# Antibody Fv variants against a bacterial DUF4242 domain-containing protein

The surface covered by the starting Fv was a largely helical patch of a bacterial DUF4242 domain-containing protein, where alanines and aromatic side chains lay among polar and charged ones.

Target: MARVIVERAFDQPASFADIQAREDQFAWCLEQHRVKFIRSYFSKDRRRMICEYEAPDAETVREVQRTASMPFERIWTAEAFEWE

Starting Fv: VH: QVQLQQSDAELVKPGASVKISCKASGYTYTSYLIHWVKQKPEQGLEWIGYINLYYGFTKYNEKFKGKATLTADKSSSTAYMQLNSLTSEDSAVYFCKMADPFYWGQGTTLTVSS VL: DIVMTQSQKFMSTSLGNRVSVTCKASQNIGNLVAWFQQKPGQSPKTLIYSASTRHSGVPDRFTGSGSGTDFTLTINNVQSEDLAEYFCQQQYSLLLTFGGGTKLEIK

The two are predicted to dock like this:
């Protein structure tokens, strides 16, 4: 299992409610692929979003994003570092 | 396992309101989307709207705006649908279903009779 | 809205035969279609999702095919318990839409 980052950008400010409903609609697909949502960061202007997942690899997350028709710019594997 | 338990059948008079419940249990996602669907006898399925159980976000089919109101109680994982100004056209079986393709409630039969 | 069309409302067949139920989407939806079986007085039960993936416990005589706009549910070796109505549903939009249903009768 790895930490996977999904970067999203929107041409117009996006609705968190709409994005959340889309993810909810495809939560079964995430579970079947062992992709677990951790958290997301949504910019104040609603034009950029960072989503964190635990998943087997970045390609698995990419497949799930495509199945759900969720827009993304980049998907990459990350290592998390936390300060006290 | 995931179960959607709906409230019992209702017999009501025209002009009244009714509130149908749908309790989700078994498997807990970090967020839930519950859809409501209407089925009249010998007719197809018609989507009413959805609600997110934890955030309360809703979306409605335009045909049901003003007719249906969706609410949720996060602490009990229960979705509610209130139907207002009932007429005989509202007589149907109402299902809740998960956003996933797998789980449907058992249905709640509503009979509007004068 | 995405319109799902099942052109045949009724189909009749004999035990052991093969039958195909079709569903057409008004726009390209990839493989995002589910098929449900509904017996009289019951809630719908899932047969197929993502166009061709059988749900757990569904007999392998049920198969799904198609992509884009044209989708087919095929029932091989039809059994008496297959007397039901069959619906497609698109999984693409949050605004759910369903096919009008196809009633299968067994002679």
């Amino acid at each position: 299992m790895a930490r996977v980052i999904v970067e999203r950008a929107f041409d117009q400010p996006a609705s968190f409610a709409d994005i959340q409903a889309r993810e909810d609609q495809f939560a079964w697909c995430l579970e079947q692929h062992r992709v677990k949502f951790i958290r997301s960061y949504f910019s104040k202007d609603r034009r950029r979003m960072i989503c964190e997942y635990e998943a087997p690899d970045a390609e698995t997350v990419r497949e799930v994003q495509r199945t759900a028709s969720m827009p993304f710019e980049r998907i990459w594997t990350a290592e998390a570092f936390e300060w006290e | 396992q995931v179960q959607l338990q709906q409230s019992d059948a209702e017999l009501v008079k025209p002009g009244a309101s009714v509130k149908i419940s749908c309790k989700a249990s078994g498997y807990t996602y970090t967020s839930y989307l519950i859809h409501w669907v209407k089925q009249k006898p010998e007719q197809g399925l018609e989507w009413i709207g959805y609600i997110n159980l934890y955030y309360g976000f809703t979306k409605y089919n335009e045909k049901f705006k003003g007719k249906a109101t969706l609410t949720a109680d996060k602490s009990s994982s229960t979705a509610y649908m209130q139907l207002n100004s009932l007429t005989s056209e509202d007589s149907a079986v109402y299902f809740c279903k998960m956003a996933d393709p797998f789980y449907w409630g058992q249905g709640t039969t509503l009979t509007v009779s004068s | 809205d995405i319109v799902m069309t099942q052109s045949q409302k009724f189909m009749s067949t004999s035990l052991g035969n093969r039958v195909s139920v079709t569903c057409k989407a008004s726009q390209n939806i990839g493989n995002l279609v589910a098929w449900f079986q509904q017996k009289p007085g019951q809630s719908p039960k899932t047969l197929i999702y993502s166009a061709s993936t059988r749900h757990s416990g569904v007999p392998d005589r049920f198969t799904g095919s198609g992509s884009g706009t044209d989708f087919t549910l095929t029932i091989n070796n039809v059994q008496s318990e297959d007397l039901a109505e069959y619906f497609c549903q698109q999984q693409y939009s949050l605004l759910l839409t369903f096919g009008g249903g196809t009633k299968l009768e067994i002679k």

All structures and binding effects here were computed, not observed. Numbering is sequential along each chain rather than by an antibody scheme, and binder residues are marked heavy or light. Each variant was made from, and compared with, the best design so far, called the template.

## Heavy p.Leu33Ile, heavy p.Ala99Lys and light p.Tyr49Thr

In the prediction, these mutations seemed to hurt badly. In the template, heavy Leu33 (CDR-H1) lay against target Ala21 and Asp24, and heavy Ala99 (CDR-H3) against target Gln25. Light Tyr49, a framework residue, met target Trp28 and hydrogen-bonded to target Gln32. The variant could not be placed reliably, so no single mutation could be blamed.

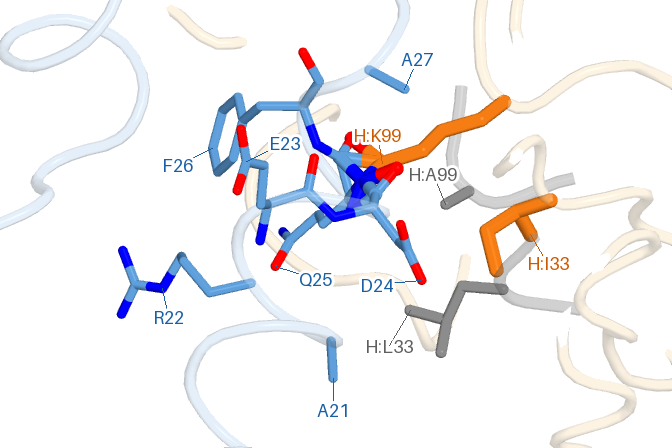
Heavy p.Ala99Lys and p.Leu33Ile, with old side chains gray, new ones orange and target residues Ala21 to Ala27 blue. Dashes in these pictures mark polar contacts in a single prediction; a bond that most other predictions lack is treated as absent in the text.

## Heavy p.Thr30Gly, heavy p.Tyr54Lys and light p.Leu94Pro

Given these mutations, the binder was predicted to bind better, and all three were carried forward. In CDR-L3, light Leu94 had covered target Ala21, Arg22 and Gln25, whereas proline kept only Ala21. Heavy Gly30 grazed target Asp24, and heavy position 54 made no lasting contact either way.

The backbone of heavy Tyr32 and Leu33 gained hydrogen bonds to target Asp24, while those from heavy His35 to target Gln25 and heavy Asn52 to target Asp24 disappeared. Glycine may have let CDR-H1 settle against the aspartate, but its effect was not isolated.

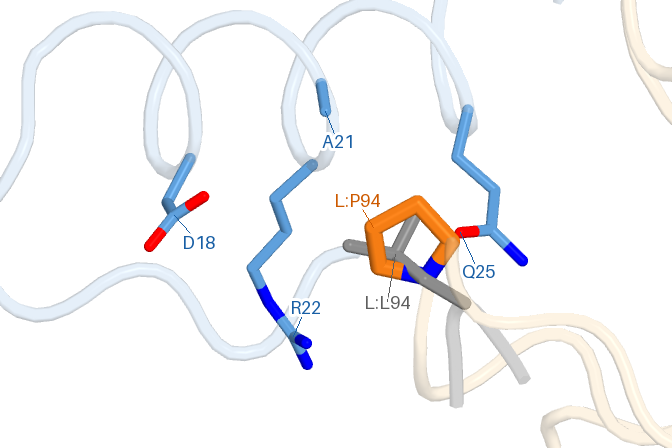
Light p.Leu94Pro beside target Asp18, Ala21, Arg22 and Gln25.

## Heavy p.Tyr27Gly, heavy p.Phe102Trp and light p.Ser50Gly

This variant's complex was modelled as less tight than the template's. Glycine removed the packing and hydrogen bond between heavy Tyr27 and target Glu31, and neighbouring CDR-H1 residues lost contacts with target Glu31 and Asp24. Heavy Trp102 met target Trp28 as phenylalanine had, and light position 50 still only brushed it. Light Leu32 and Gln91 gained contacts with that tryptophan, apparently too little to offset the loosened CDR-H1.

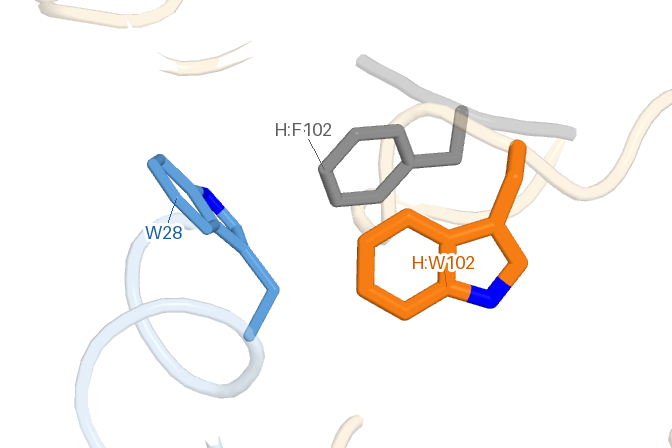
Heavy p.Phe102Trp beside target Trp28.

## Light p.Leu32Val

For predicted binding, light p.Leu32Val was detrimental. This CDR-L1 position rested against target Phe26 before and after, though the shorter, β-branched valine may have fitted the ring less well. Elsewhere, heavy Tyr29 left target Glu31 and heavy Ser31 lost its hydrogen bond to target Asp24, while contacts formed with target Gln25 and Ser69.

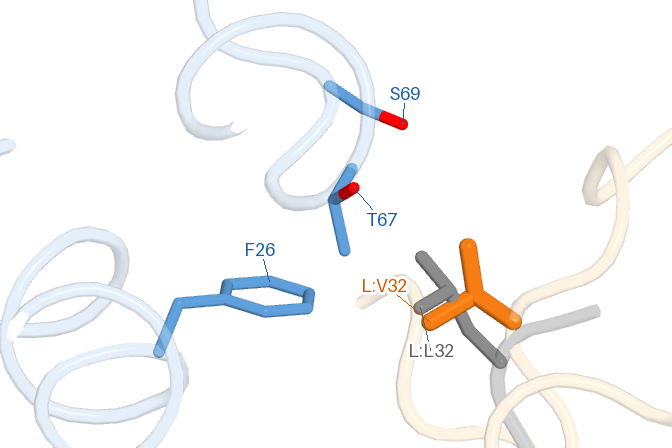
Light p.Leu32Val with target Phe26, Thr67 and Ser69.

## Heavy p.Tyr29Trp and heavy p.Phe102Ile

This variant of the template was computed to be a much weaker binder. Heavy Tyr29 had lain against target Ala27 and Glu31, and heavy Phe102 against target Trp28. No dependable pose emerged. Extra bulk in CDR-H1, or the loss of an aromatic partner for the target tryptophan, could have been responsible.

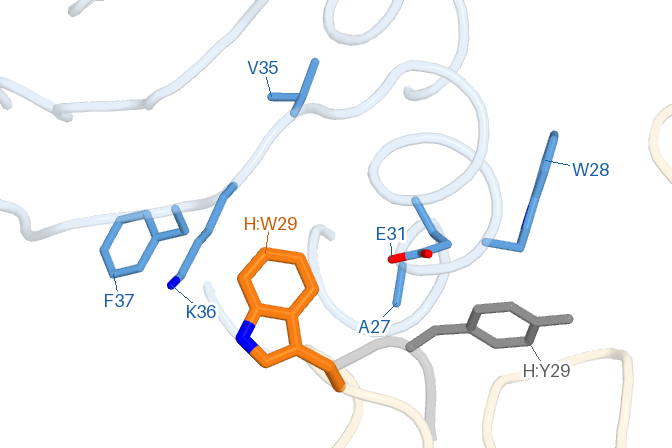
Heavy p.Tyr29Trp laid onto the template's pose, near target Ala27, Trp28, Glu31 and Lys36.

## Light p.Leu96Phe

The light p.Leu96Phe mutation seemed to hurt predicted binding severely. Light Leu96, in CDR-L3, had only grazed target Gln25, and the variant had no trustworthy placement. So slight a contact did not explain the drop, although there may have been no room for a rigid ring.

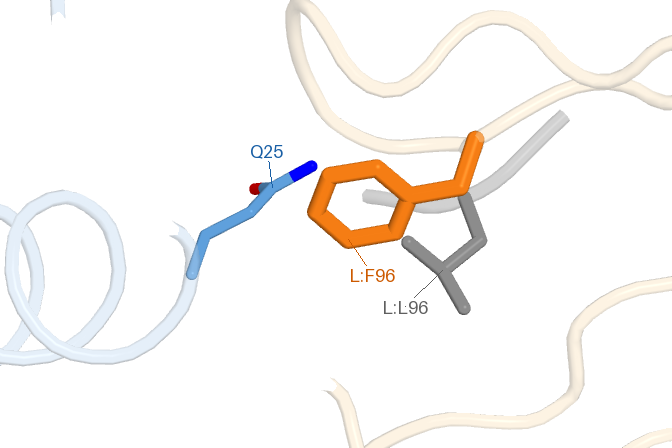
Light p.Leu96Phe laid onto the template's pose, beside target Gln25.

## Light p.Tyr92Leu

With light p.Tyr92Leu, the binder was expected to bind better, and this variant became the template. Light Tyr92 (CDR-L3) had made a backbone hydrogen bond to target Arg22, whereas leucine merely brushed target Arg22, Phe26 and Ser69. Nearby, light Pro94 gained packing against target Arg22. The smaller side chain perhaps let the loop sit more comfortably, outweighing the lost bond.

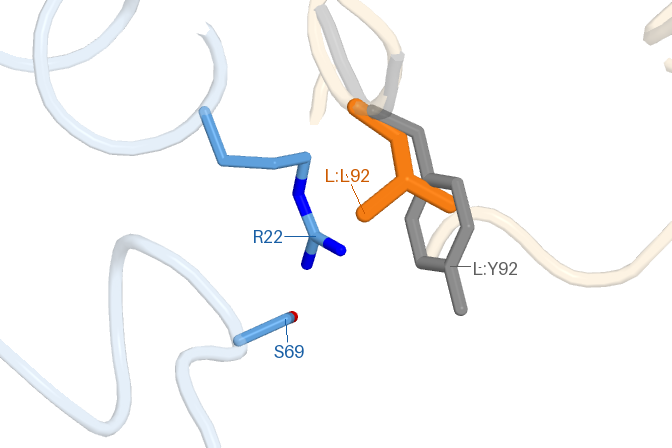
Light p.Tyr92Leu with target Arg22 and Ser69.

## Light p.Leu96Lys

The modelled complex with light p.Leu96Lys was far less tight than the template's. The pose shifted, and where leucine had skimmed target Gln25, lysine formed a salt bridge with target Glu63 close to the like charge of target Arg66. Heavy Tyr27 came away from target Glu31, and light Pro94 from target Arg22. The new ion pair apparently could not pay for these disturbances.

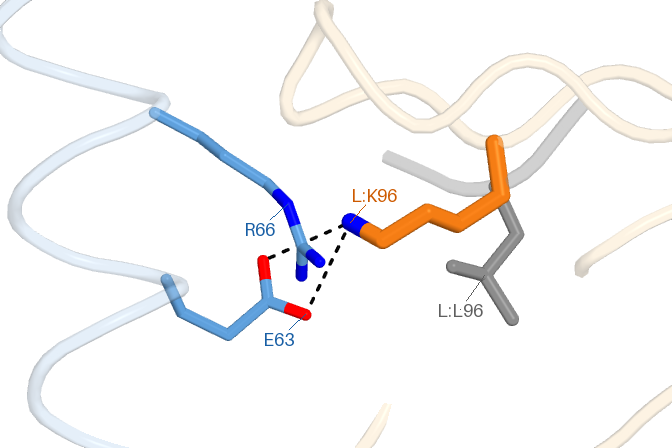
Light p.Leu96Lys near target Glu63 and Arg66, with the template laid onto the new pose.

## Heavy p.Tyr29Phe

As far as computed binding went, heavy p.Tyr29Phe was detrimental. Tyrosine had rested on target Glu31, but phenylalanine found no stable contact. Heavy Tyr27 also left that glutamate, and hydrogen bonds from heavy Ser31 to target Asp24 and heavy Asp100 to target Gln25 were lost, although CDR-H3 gained packing on target Trp28. The hydroxyl may have suited this polar edge better than a bare ring.

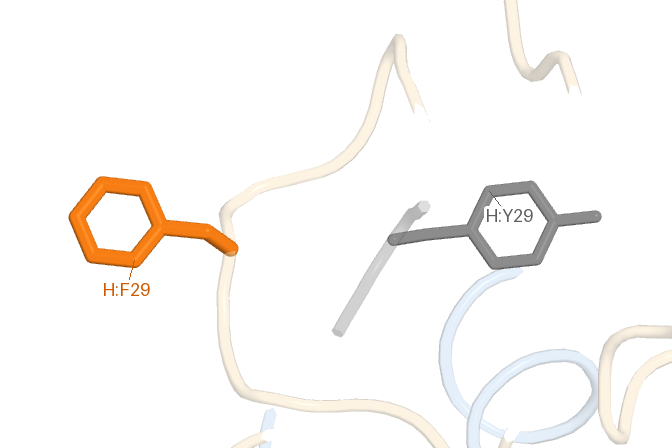
Heavy p.Tyr29Phe, with the template laid onto the new pose and no target residue near enough to draw.

## Heavy p.Leu33Ala and light p.Leu96Lys

This variant was a far weaker predicted binder than the template. Heavy Ala33 kept the packing and backbone hydrogen bond at target Asp24 but no longer reached target Ala21. Light Lys96 hydrogen-bonded to target Gln25, while heavy Asp100 lost its bond there and light Pro94 left target Arg22. The lysine had already been very costly alone, so the alanine's share was unclear.

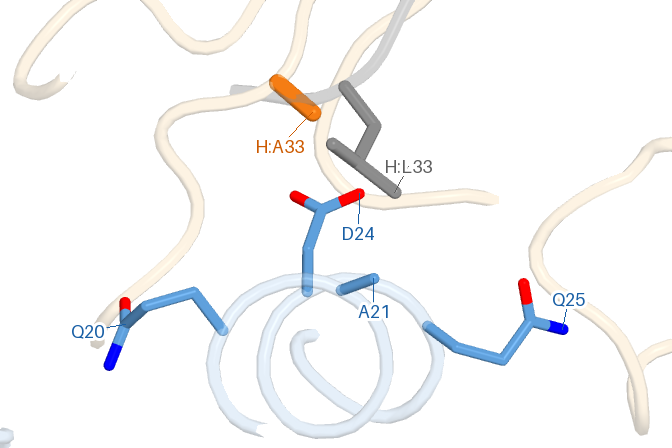
Heavy p.Leu33Ala with target Gln20, Ala21, Asp24 and Gln25.

## Heavy p.Leu33Asn and light p.Pro94Leu

In the model, this pair seemed to hurt. Heavy Asn33 held on to target Asp24 but gave up target Ala21, whose methyl group is a natural partner for leucine. Light Leu94 reached target Asp18 in place of Gln25, keeping Ala21 and Arg22. Heavy Ala99 gained packing on target Asp24 and Gln25, but heavy Asp100 lost its bond to the latter. Either mutation could have caused the decline.

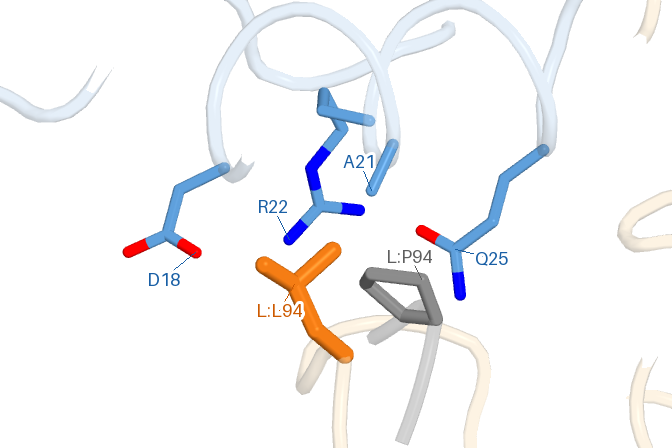
Light p.Pro94Leu beside target Asp18, Ala21, Arg22 and Gln25.

## Heavy p.Tyr27Leu and light p.Ser50Gly

Given these mutations, the binder was expected to bind worse. Heavy Leu27 did not keep the tyrosine's contact with target Glu31, while light position 50 remained at the fringe of target Trp28. Heavy Ser31 and Asp100 lost their hydrogen bonds to the target. The missing tyrosine was a plausible cause, but both of its replacements had come with light p.Ser50Gly.

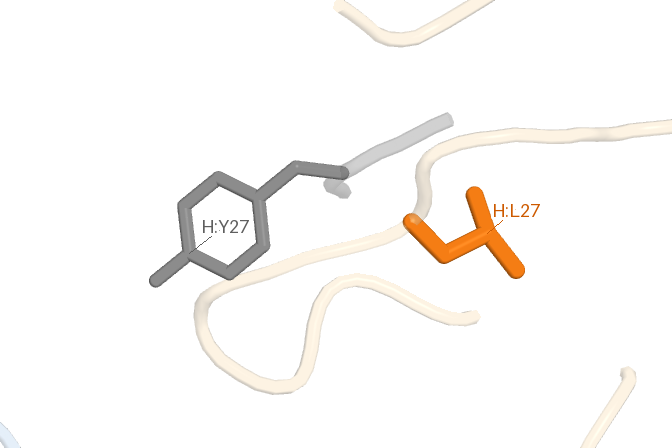
Heavy p.Tyr27Leu, with the template laid onto the new pose and no target residue within drawing range.

## Heavy p.Lys54Tyr and light p.Leu32Val

This variant's complex was predicted to be far less tight than the template's, and its pose was uncertain. Heavy Lys54 (CDR-H2) had made no consistent contact, while light Leu32 had met target Phe26. Valine had been unfavorable in an earlier template, but the contacts did not explain the larger loss here.

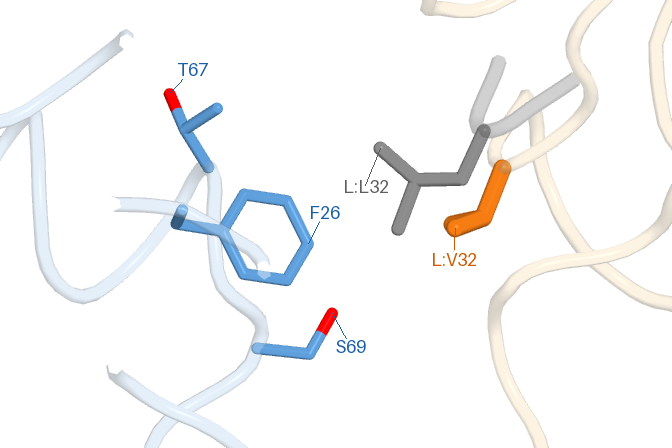
Light p.Leu32Val laid onto the template's pose, with target Phe26, Thr67 and Ser69.

## Heavy p.Tyr55Val

For modelled binding, heavy p.Tyr55Val was highly detrimental. The CDR-H2 tyrosine had lain against target Phe16 and Gln20, and the variant could not be positioned with confidence. Valine may have been too short, or its β-branch awkward for the loop.

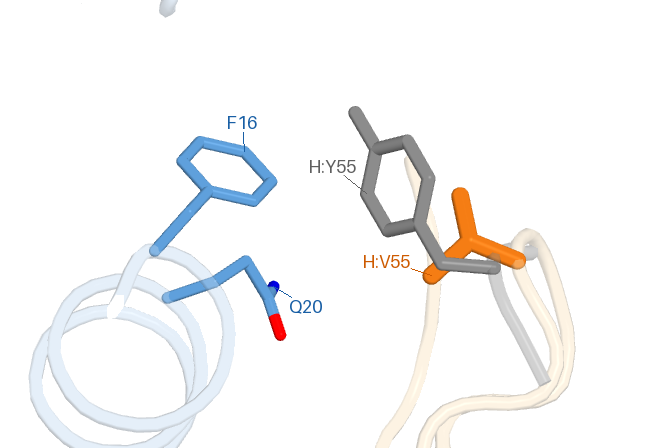
Heavy p.Tyr55Val laid onto the template's pose, near target Phe16 and Gln20.

## Heavy p.Tyr55Leu and heavy p.Ala99Arg

This variant was a stronger predicted binder than the template, and both mutations were kept. Heavy Ala99 had lacked a stable contact in the template. Arginine lay along target Ala27, hydrogen-bonded to its backbone and formed a salt bridge with target Glu31. Heavy Leu55 only skimmed target Phe16 and Gln20, where tyrosine had packed. Heavy Tyr29 gained packing on target Lys36, and light Tyr49 on target Gln32.

Arginine's reach and charged guanidinium group probably drove the gain, though neither mutation was tried alone. Lysine at heavy position 99 had fared badly alongside other mutations, so a positive charge there was no guarantee.

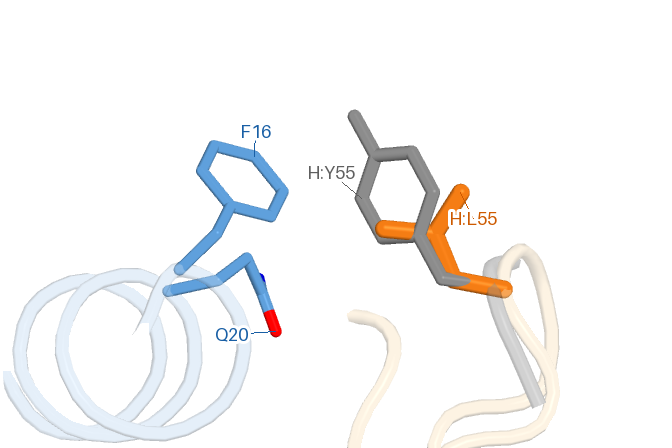
Heavy p.Tyr55Leu beside target Phe16 and Gln20.

## The resulting design and what the target favored

The last variant was the best overall, predicted to bind far better than the start, with moderate confidence in its interface. It carried heavy p.Thr30Gly, p.Tyr54Lys, p.Tyr55Leu and p.Ala99Arg, with light p.Tyr92Leu and p.Leu94Pro.

Final Fv: VH: QVQLQQSDAELVKPGASVKISCKASGYTYGSYLIHWVKQKPEQGLEWIGYINLKLGFTKYNEKFKGKATLTADKSSSTAYMQLNSLTSEDSAVYFCKMRDPFYWGQGTTLTVSS VL: DIVMTQSQKFMSTSLGNRVSVTCKASQNIGNLVAWFQQKPGQSPKTLIYSASTRHSGVPDRFTGSGSGTDFTLTINNVQSEDLAEYFCQQQLSPLLTFGGGTKLEIK

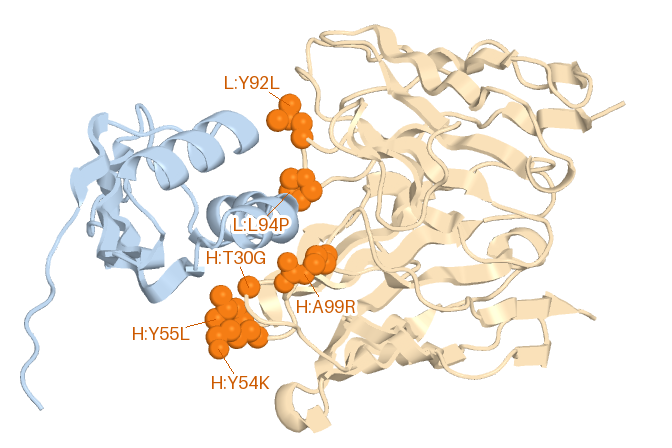
The whole final complex, with the target pale blue, the binder pale orange and side chains that differ from the start as orange spheres.

The predictions favored hydrophobic cover for the target's alanines and rings. Heavy Leu33, heavy Tyr50 and light Pro94 surrounded target Ala21, and heavy Phe57 covered target Phe16 and Ala17. Light Leu32 met target Phe26, while the aromatic heavy Phe102 and light Tyr49 met target Trp28.

The favored polar partners were the CDR-H1 backbone for target Asp24, heavy Asp100 for target Gln25, and the basic heavy Arg99 and Lys59 for target Glu31 and Asp18, respectively. Heavy Tyr29 hydrogen-bonded to the backbone of target Phe37. Most of these positions were never varied alone.

Single mutations argued against phenylalanine at heavy 29, valine at light 32 or heavy 55, and a ring or positive charge at light 96. Less directly, combined mutations favored leaving heavy Tyr27, Leu33 and Phe102 in place.